A tryptophan, the only one in the target, sits among phenylalanines on a largely helical surface bordered by charged side chains. The target is a bacterial AraC-like DNA-binding protein, or possibly one domain of it, and the binder is a 92-residue, three-helix minibinder. All structures and binding effects described here come from calculation rather than experiment.

Target sequence: MQKNDKFNVNLERFAFLTGRSLSAFKRDFKKIFNETPNRWLIKRRLQEALFLIKEKKQRPTDIYIDLGFEDLSHFSFAFKKEFGISASSLS

Starting binder sequence: PSLYDIGVAEMAVHIMELAILYQQGGISEEEYERALRQISEKAVRFRERYERARSEEERRRVYRALKRELEPFAEEIEAARRRLEARRAAAQ

Computed backbone of the complex, before any changes:
């Protein structure tokens, strides 16, 4: 099982333990944090990417897998959507 | 949102932080599974205590107890993150 698959299973199990369906949990989470759990995860990965590229001078091609992105294209699109600039323009 | 909803959401943040650390190689699968068991036990206890509470003051105490229980957990997560960052820096 891929690491991302374990995340989905574990989050659903946690929601159930607290008396929530997964969908109800996601709605409550969004009310509190103003973003879905999946969006929260993506933003945390991108914030780490920004730090590694800008401050540690690491290349996107060297880090995207370790940050949990499955391909460079998805990473590049998500990074630009989040920060308004391309990851390659910083490296 | 109720204090129950807030407590559930705070535990969920820790679950997501653990998943990130595991995906990045900052903790082993055994460490990840152990941490998930620990937070699951806290979740069950939190739900039981909150459901049994009979006053708003008692609900506040249940929530504050959860926050105290989560502090060492959050500290362990941060320590693991720092170790991962140090390992990556040494590899450069």
């Amino acid at each position: 099982m891929q690491k991302n698959d374990k995340f989905n299973v574990n989050l659903e199990r946690f929601a159930f333990l607290t008396g929530r369906s997964l969908s109800a949990f996601k709605r409550d989470f969004k009310k509190i944090f103003n973003e879905t759990p999946n969006r929260w995860l993506i933003k945390r990965r991108l914030q780490e990417a920004l730090f590694l590229i800008k401050e540690k001078k690491q290349r996107p091609t060297d880090i995207y897998i370790d940050l949990g992105f499955e391909d460079l294209s998805h990473f590049s699109f998500a990074f630009k959507k989040e920060f308004g600039i391309s990851a390659s323009s910083l490296s | 949102p109720s204090l129950y909803d807030i407590g559930v959401a705070e535990m969920a943040v820790h679950i997501m932080e653990l998943a990130i650390l595991y995906q990045q190689g900052g903790i082993s699968e055994e460490e990840y599974e152990r941490a998930l068991r620990q937070i699951s036990e806290k979740a069950v206890r939190f739900r039981e205590r909150y459901e049994r509470a009979r006053s708003e003051e008692e609900r506040r105490r249940v929530y504050r107890a959860l926050k105290r229980e989560l502090e060492p957990f959050a500290e362990e997560i941060e320590a693991a993150r720092r170790r991962l960052e140090a390992r990556r820096a040494a590899a450069q």

Initially, the binder's first helix lies across target Phe7, Phe14, Phe25, Phe29, Phe33 and Trp40. Its second helix reaches target Lys6, Asn10 and Leu17, and its third approaches Arg44 and Glu48. Each step is compared with the parent sequence, the best design up to that point.

Step 1 combines p.Glu29Asp and p.Arg81Tyr, and predicted stability is essentially unchanged. In the second helix, the shorter aspartate loses the salt bridge to target Lys6. In the third, tyrosine rests against target Arg44, removing a close pairing of positive charges. The effects may cancel, or both may be small. The parent sequence stands.

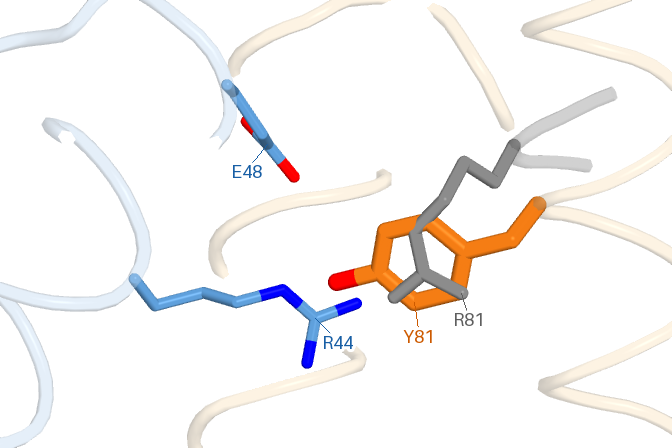
The p.Arg81Tyr site near target Arg44 and Glu48, with the old side chain gray, the new one orange and target residues blue. Here and below, any dashes link polar atoms that lie close in one sampled model; the text counts only contacts that most of the models share.

Step 2, p.Val13Pro, is predicted to leave the complex about as stable as before and is not retained. Proline keeps valine's contacts with target Phe29 and Phe33 but not Trp40, while neighboring contacts shift in both directions. Although proline often disturbs a helix, its compact nonpolar ring appears tolerable here.

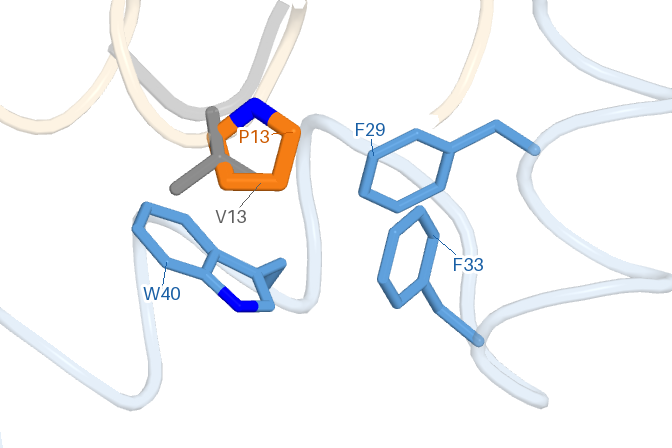
The p.Val13Pro site with target Phe29, Phe33 and Trp40.

Step 3 pairs p.Ile20Tyr with p.Arg47Thr and is predicted to destabilize the complex greatly. Tyrosine keeps isoleucine's contact with target Leu41, extends to Arg44 and Arg45, and hydrogen-bonds to Glu48. In the second helix, threonine loses arginine's hydrogen bond to the target Leu17 backbone and only grazes Thr18. That loss or the tyrosine's bulk could be responsible, and both replacements are discarded.

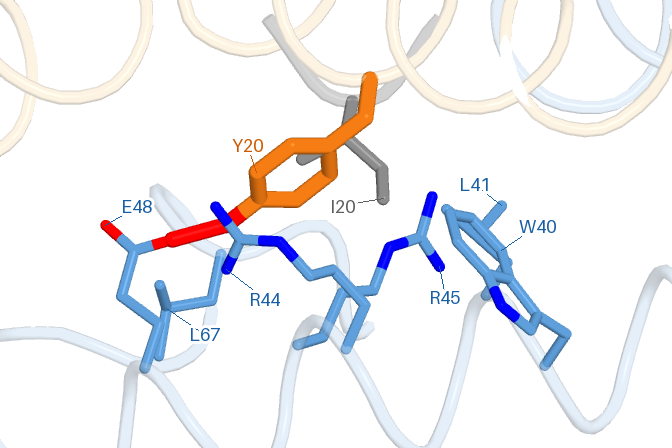
The p.Ile20Tyr site with target Leu41, Arg44, Arg45 and Glu48.

In step 4, p.Glu85Trp has no appreciable predicted effect, so the parent sequence remains. The third-helix glutamate has no persistent partner, whereas tryptophan lies against target Glu48, Phe51 and Leu52. The added contacts do not explain why nothing is gained.

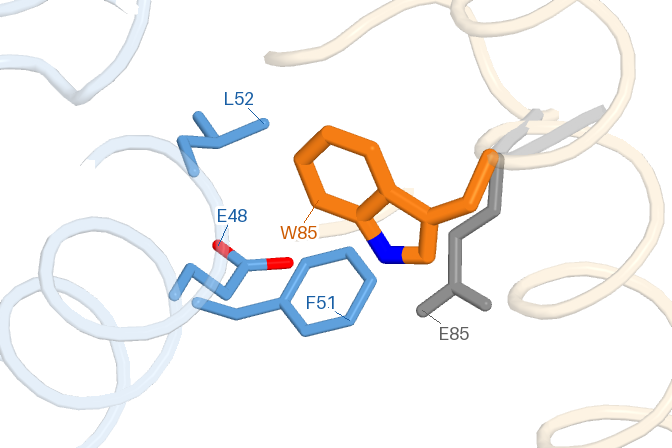
The p.Glu85Trp site with target Glu48, Phe51 and Leu52.

Step 5 introduces p.Gln23Glu and p.Gln24Met, which together are predicted to stabilize the complex. Near the end of the first helix, Glu23 trades hydrogen bonds to target Asn4 and Arg45 for a salt bridge with Arg45, keeping its contacts with Lys3. Met24 preserves the contact with target Leu67 and adds Glu48. Binder Ile20 also gains target Arg45, while binder Arg88 engages Gln58 and Asp66. Charge pairing and a less polar neighbor for the leucine are both plausible benefits, though they cannot be separated. This design becomes the parent sequence.

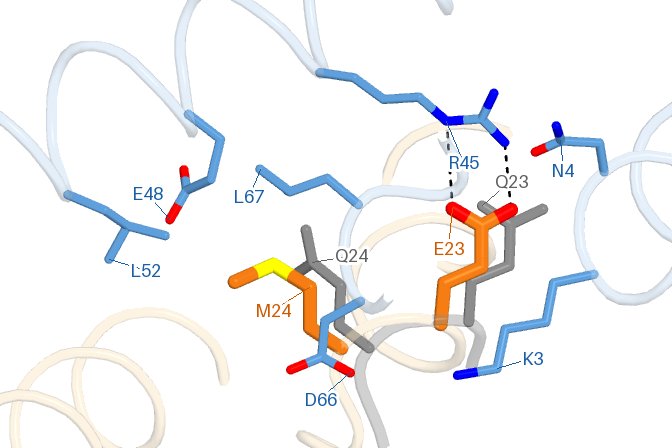
The p.Gln23Glu and p.Gln24Met sites with target Lys3, Arg45, Glu48 and Leu67.

Step 6 tests p.Arg47Glu. The complex is predicted to be destabilized, and arginine stays. Its hydrogen bond to the target Leu17 backbone and its contact with Thr18 both disappear. Glutamate is shorter and cannot donate a hydrogen bond to a backbone carbonyl, which suggests that reach and donor chemistry matter here. The same loss may contribute in step 3.

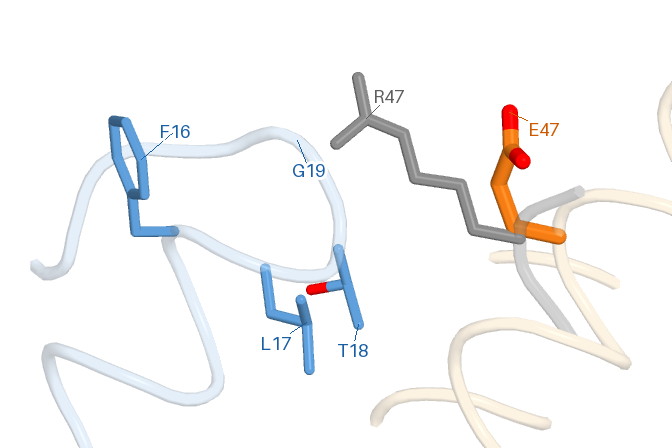
The p.Arg47Glu site with target Leu17 and Thr18.

With p.Arg81Glu, step 7 is predicted to destabilize the complex and is rejected. Arginine lies near the like-charged target Arg44, but glutamate scarcely reaches that residue and forms no salt bridge. Binder Ile20, Glu85 and Arg88 lose contacts with target Arg45, Phe51 and Gln58, respectively. Reversing an apparently mismatched charge may therefore unsettle its surroundings without securing a partner.

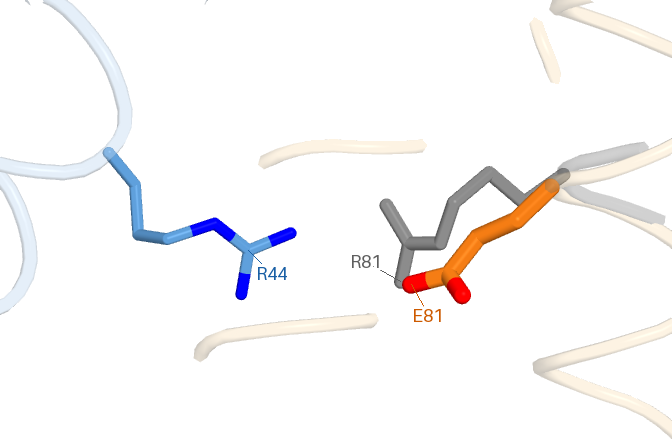
The p.Arg81Glu site near target Arg44, with the old binder overlaid on the new pose.

The replacement in step 8, p.Ala12Trp, is predicted to destabilize the complex and is dropped. Alanine nestles against target Phe25 and Phe29. Tryptophan keeps Phe25 and touches Leu11, Phe14 and Leu22, but loses Phe29, while binder Val8 and Ala9 lose target Phe14 and Phe33. The large ring probably displaces a helix that already fits closely.

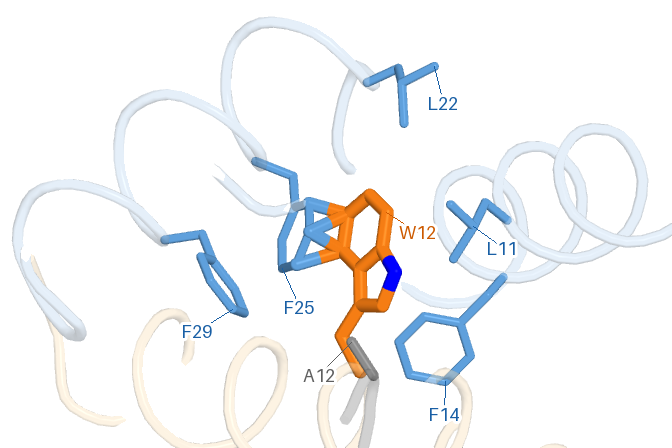
The p.Ala12Trp site with target Leu11, Phe14, Leu22, Phe25 and Phe29.

Step 9, p.Met16Gly, is predicted to stabilize the complex and supplies the new parent sequence. Methionine contacts target Phe7, Phe29, Pro37, Trp40 and Leu41, whereas glycine only brushes Phe7, Trp40 and Leu41. Binder Glu17 also loses Trp40. However, binder Ile15 gains target Phe7, Glu85 gains Leu52, and Arg81 forms a salt bridge with Glu48. The local losses cannot explain the improvement, but removing bulk may let the binder settle better overall.

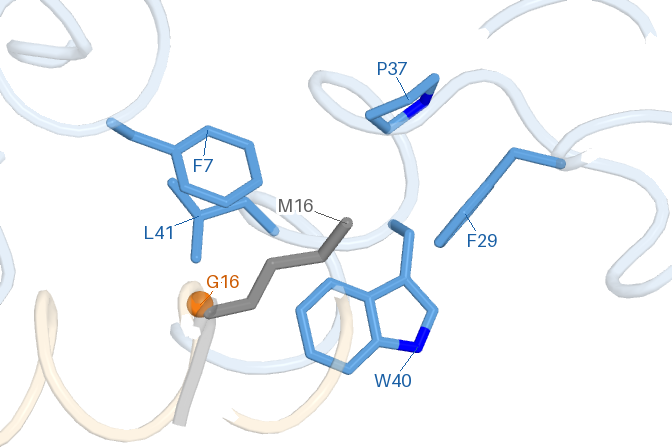
The p.Met16Gly site with target Phe7, Phe29, Pro37, Trp40 and Leu41.

Step 10 combines p.Tyr22Gln and p.Arg88Glu, a pair predicted to destabilize the complex and not kept. Glutamine retains little of the first-helix tyrosine's contact with target Lys6. In the third helix, Arg88 touches target Leu52, hydrogen-bonds with Gln58 and the Asp62 backbone, and forms a salt bridge with Asp66; glutamate manages only a hydrogen bond to Gln58. A negative charge seems ill suited to this acidic patch, although either replacement could contribute.

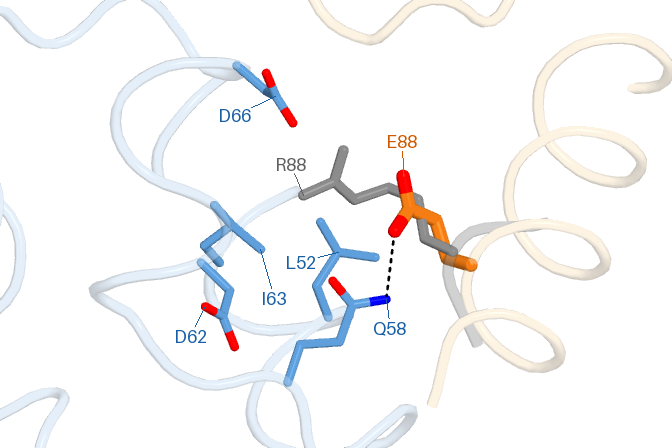
The p.Arg88Glu site with target Leu52, Gln58, Asp62 and Asp66.

Step 11 applies p.Val13Pro to the current parent sequence, with little change in predicted stability, and valine is kept. This time proline preserves contact with target Phe29, Phe33 and Trp40. Binder Glu17 and Met24 gain contacts while Pro1, Ala9 and Ala12 lose some, suggesting a roughly even exchange.

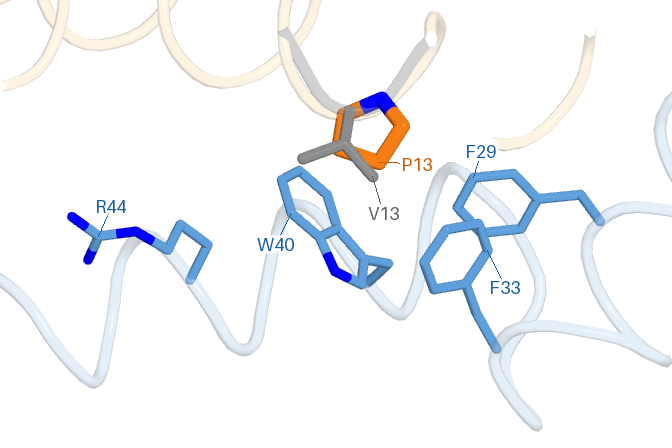
The p.Val13Pro site with target Phe29, Phe33, Trp40 and Arg44.

In step 12, p.Tyr32Asp and p.Glu85Lys are together predicted to destabilize the complex, and neither is adopted. In the second helix, aspartate exchanges tyrosine's hydrogen bond to target Asn10 for a salt bridge with Lys6. Lysine turns a like-charge pairing with target Glu48 into a salt bridge and keeps Phe51, but loses Leu52. Binder Arg88 and Gln92 also lose contacts with target Gln58 and Lys57. The new salt bridges apparently fail to repay these losses.

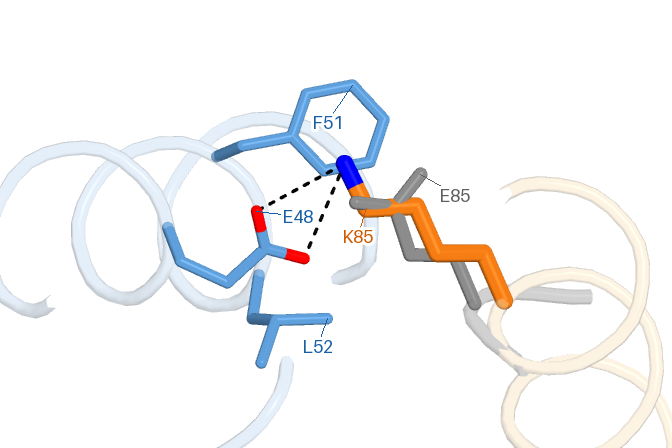
The p.Glu85Lys site with target Glu48, Phe51 and Leu52.

Step 13 makes p.Glu85Arg, and predicted stability holds roughly level, leaving the parent sequence in place. Like lysine, arginine pairs with target Glu48 and keeps Phe51 but not Leu52. Binder Arg81 loses its own bridge to Glu48, so one partner may simply displace another. This tolerance of positive charge hints, without proof, that p.Tyr32Asp is the costlier replacement in step 12.

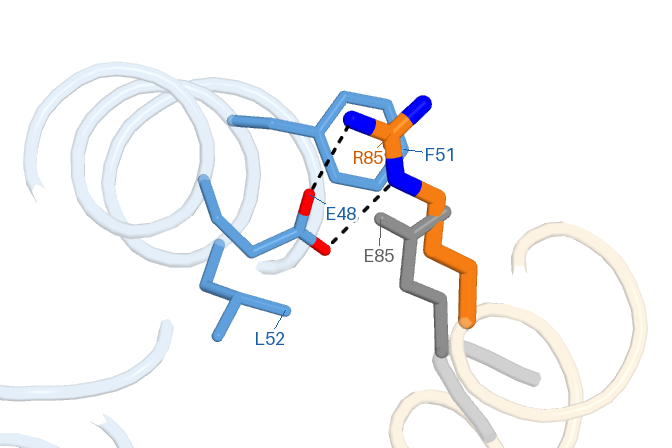
The p.Glu85Arg site with target Glu48, Phe51 and Leu52.

Step 14 joins p.Ile6Arg with p.Glu23Ala, is predicted to destabilize the complex, and is set aside. Early in the first helix, arginine touches target Ile32 as isoleucine does. Alanine gives up the salt bridge to target Arg45, and neighboring binder Tyr22 loses target Lys6. The missing bridge is a plausible cause, but a charge beside nonpolar Ile32 may also carry a cost.

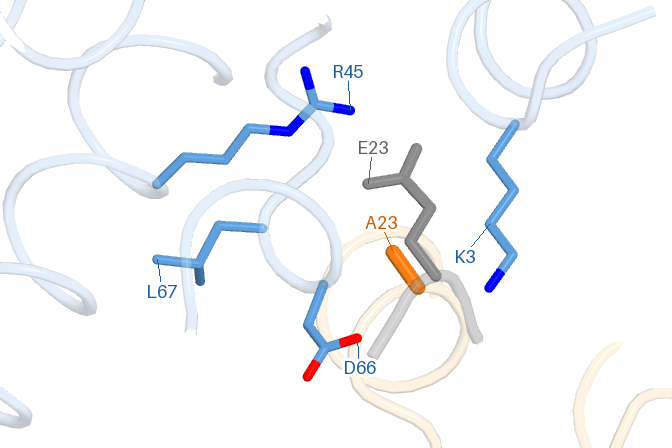
The p.Glu23Ala site with target Lys3, Arg45, Asp66 and Leu67.

For step 15, p.Asp5Ser and p.Gly16Glu, the prediction is a destabilized complex, so the parent sequence persists. Serine replaces a salt bridge to target Arg20 and a like-charge approach to Asp28 with hydrogen bonds to both. Glutamate fills the space beside glycine, contacting target Phe7, Pro37, Trp40 and Leu41 and hydrogen-bonding to the Leu41 backbone. Restoring bulk and placing a charge among nonpolar residues may be unfavorable, though the serine's share is unknown.

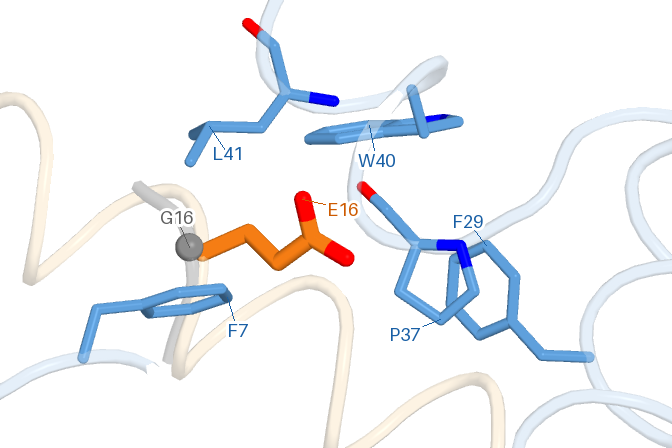
The p.Gly16Glu site with target Phe7, Pro37, Trp40 and Leu41.

Step 16 brings p.Pro1Glu and p.Met11Ala, which are predicted to destabilize the complex and are not carried forward. The N-terminal glutamate keeps proline's contact with target Ile32 and forms a salt bridge with Lys31, but approaches the like-charged Asp28. Alanine still touches target Phe14, presumably covering less of the ring than methionine. Binder Glu85 and Arg88 also lose distant contacts, so no single cause stands out.

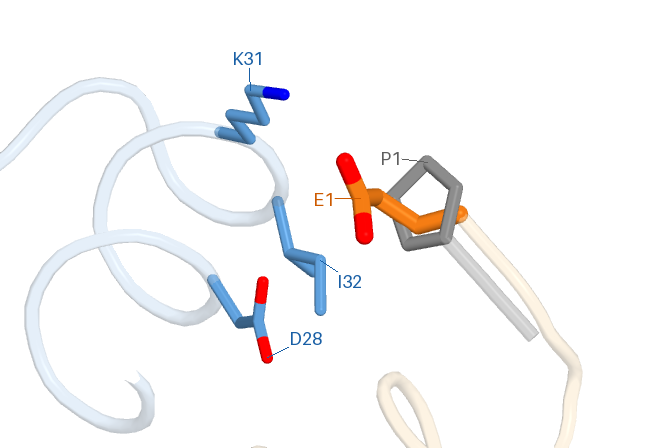
The p.Pro1Glu site with target Asp28, Lys31 and Ile32.

The best design overall is that of step 9, carrying p.Met16Gly, p.Gln23Glu and p.Gln24Met. Its complex is predicted to be far more stable than the starting one, and its interface is modelled with confidence.

Final binder sequence: PSLYDIGVAEMAVHIGELAILYEMGGISEEEYERALRQISEKAVRFRERYERARSEEERRRVYRALKRELEPFAEEIEAARRRLEARRAAAQ

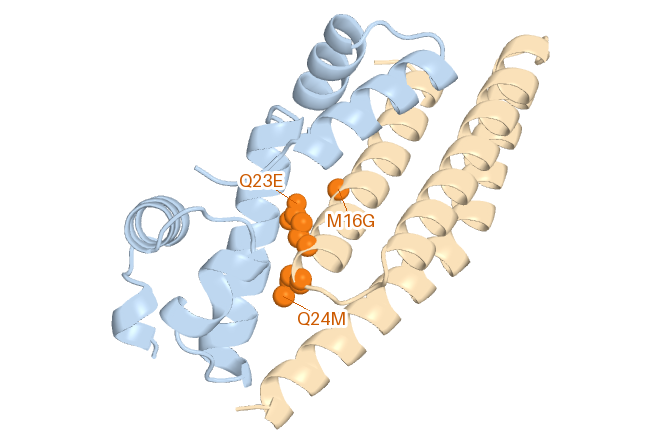
The whole final complex, with the target pale blue, the binder pale orange and side chains that differ from the start as orange spheres.

For this target, the predictions favor a first helix that fits closely against the aromatic surface. Binder Val8, Met11, Ala12, Val13 and Ile15 provide nonpolar contact, with alanine preferred to tryptophan at 12 and glycine to methionine at 16. Farther along, an acidic residue at 23 facing target Arg45 and methionine at 24 beside Leu67 are favored as a pair.

Around this core, the predictions favor long, positive side chains in the binder: Arg47 for the target Leu17 backbone, Arg81 near Glu48 and, less certainly, Arg88 for Asp66. Glutamate is best avoided at these positions. Evidence for keeping binder Ile20, Tyr22 and Tyr32 comes only from paired replacements, while position 13 tolerates proline and position 85 accepts varied side chains. Added bulk in the aromatic core is disfavored, as are new salt bridges that cost established contacts.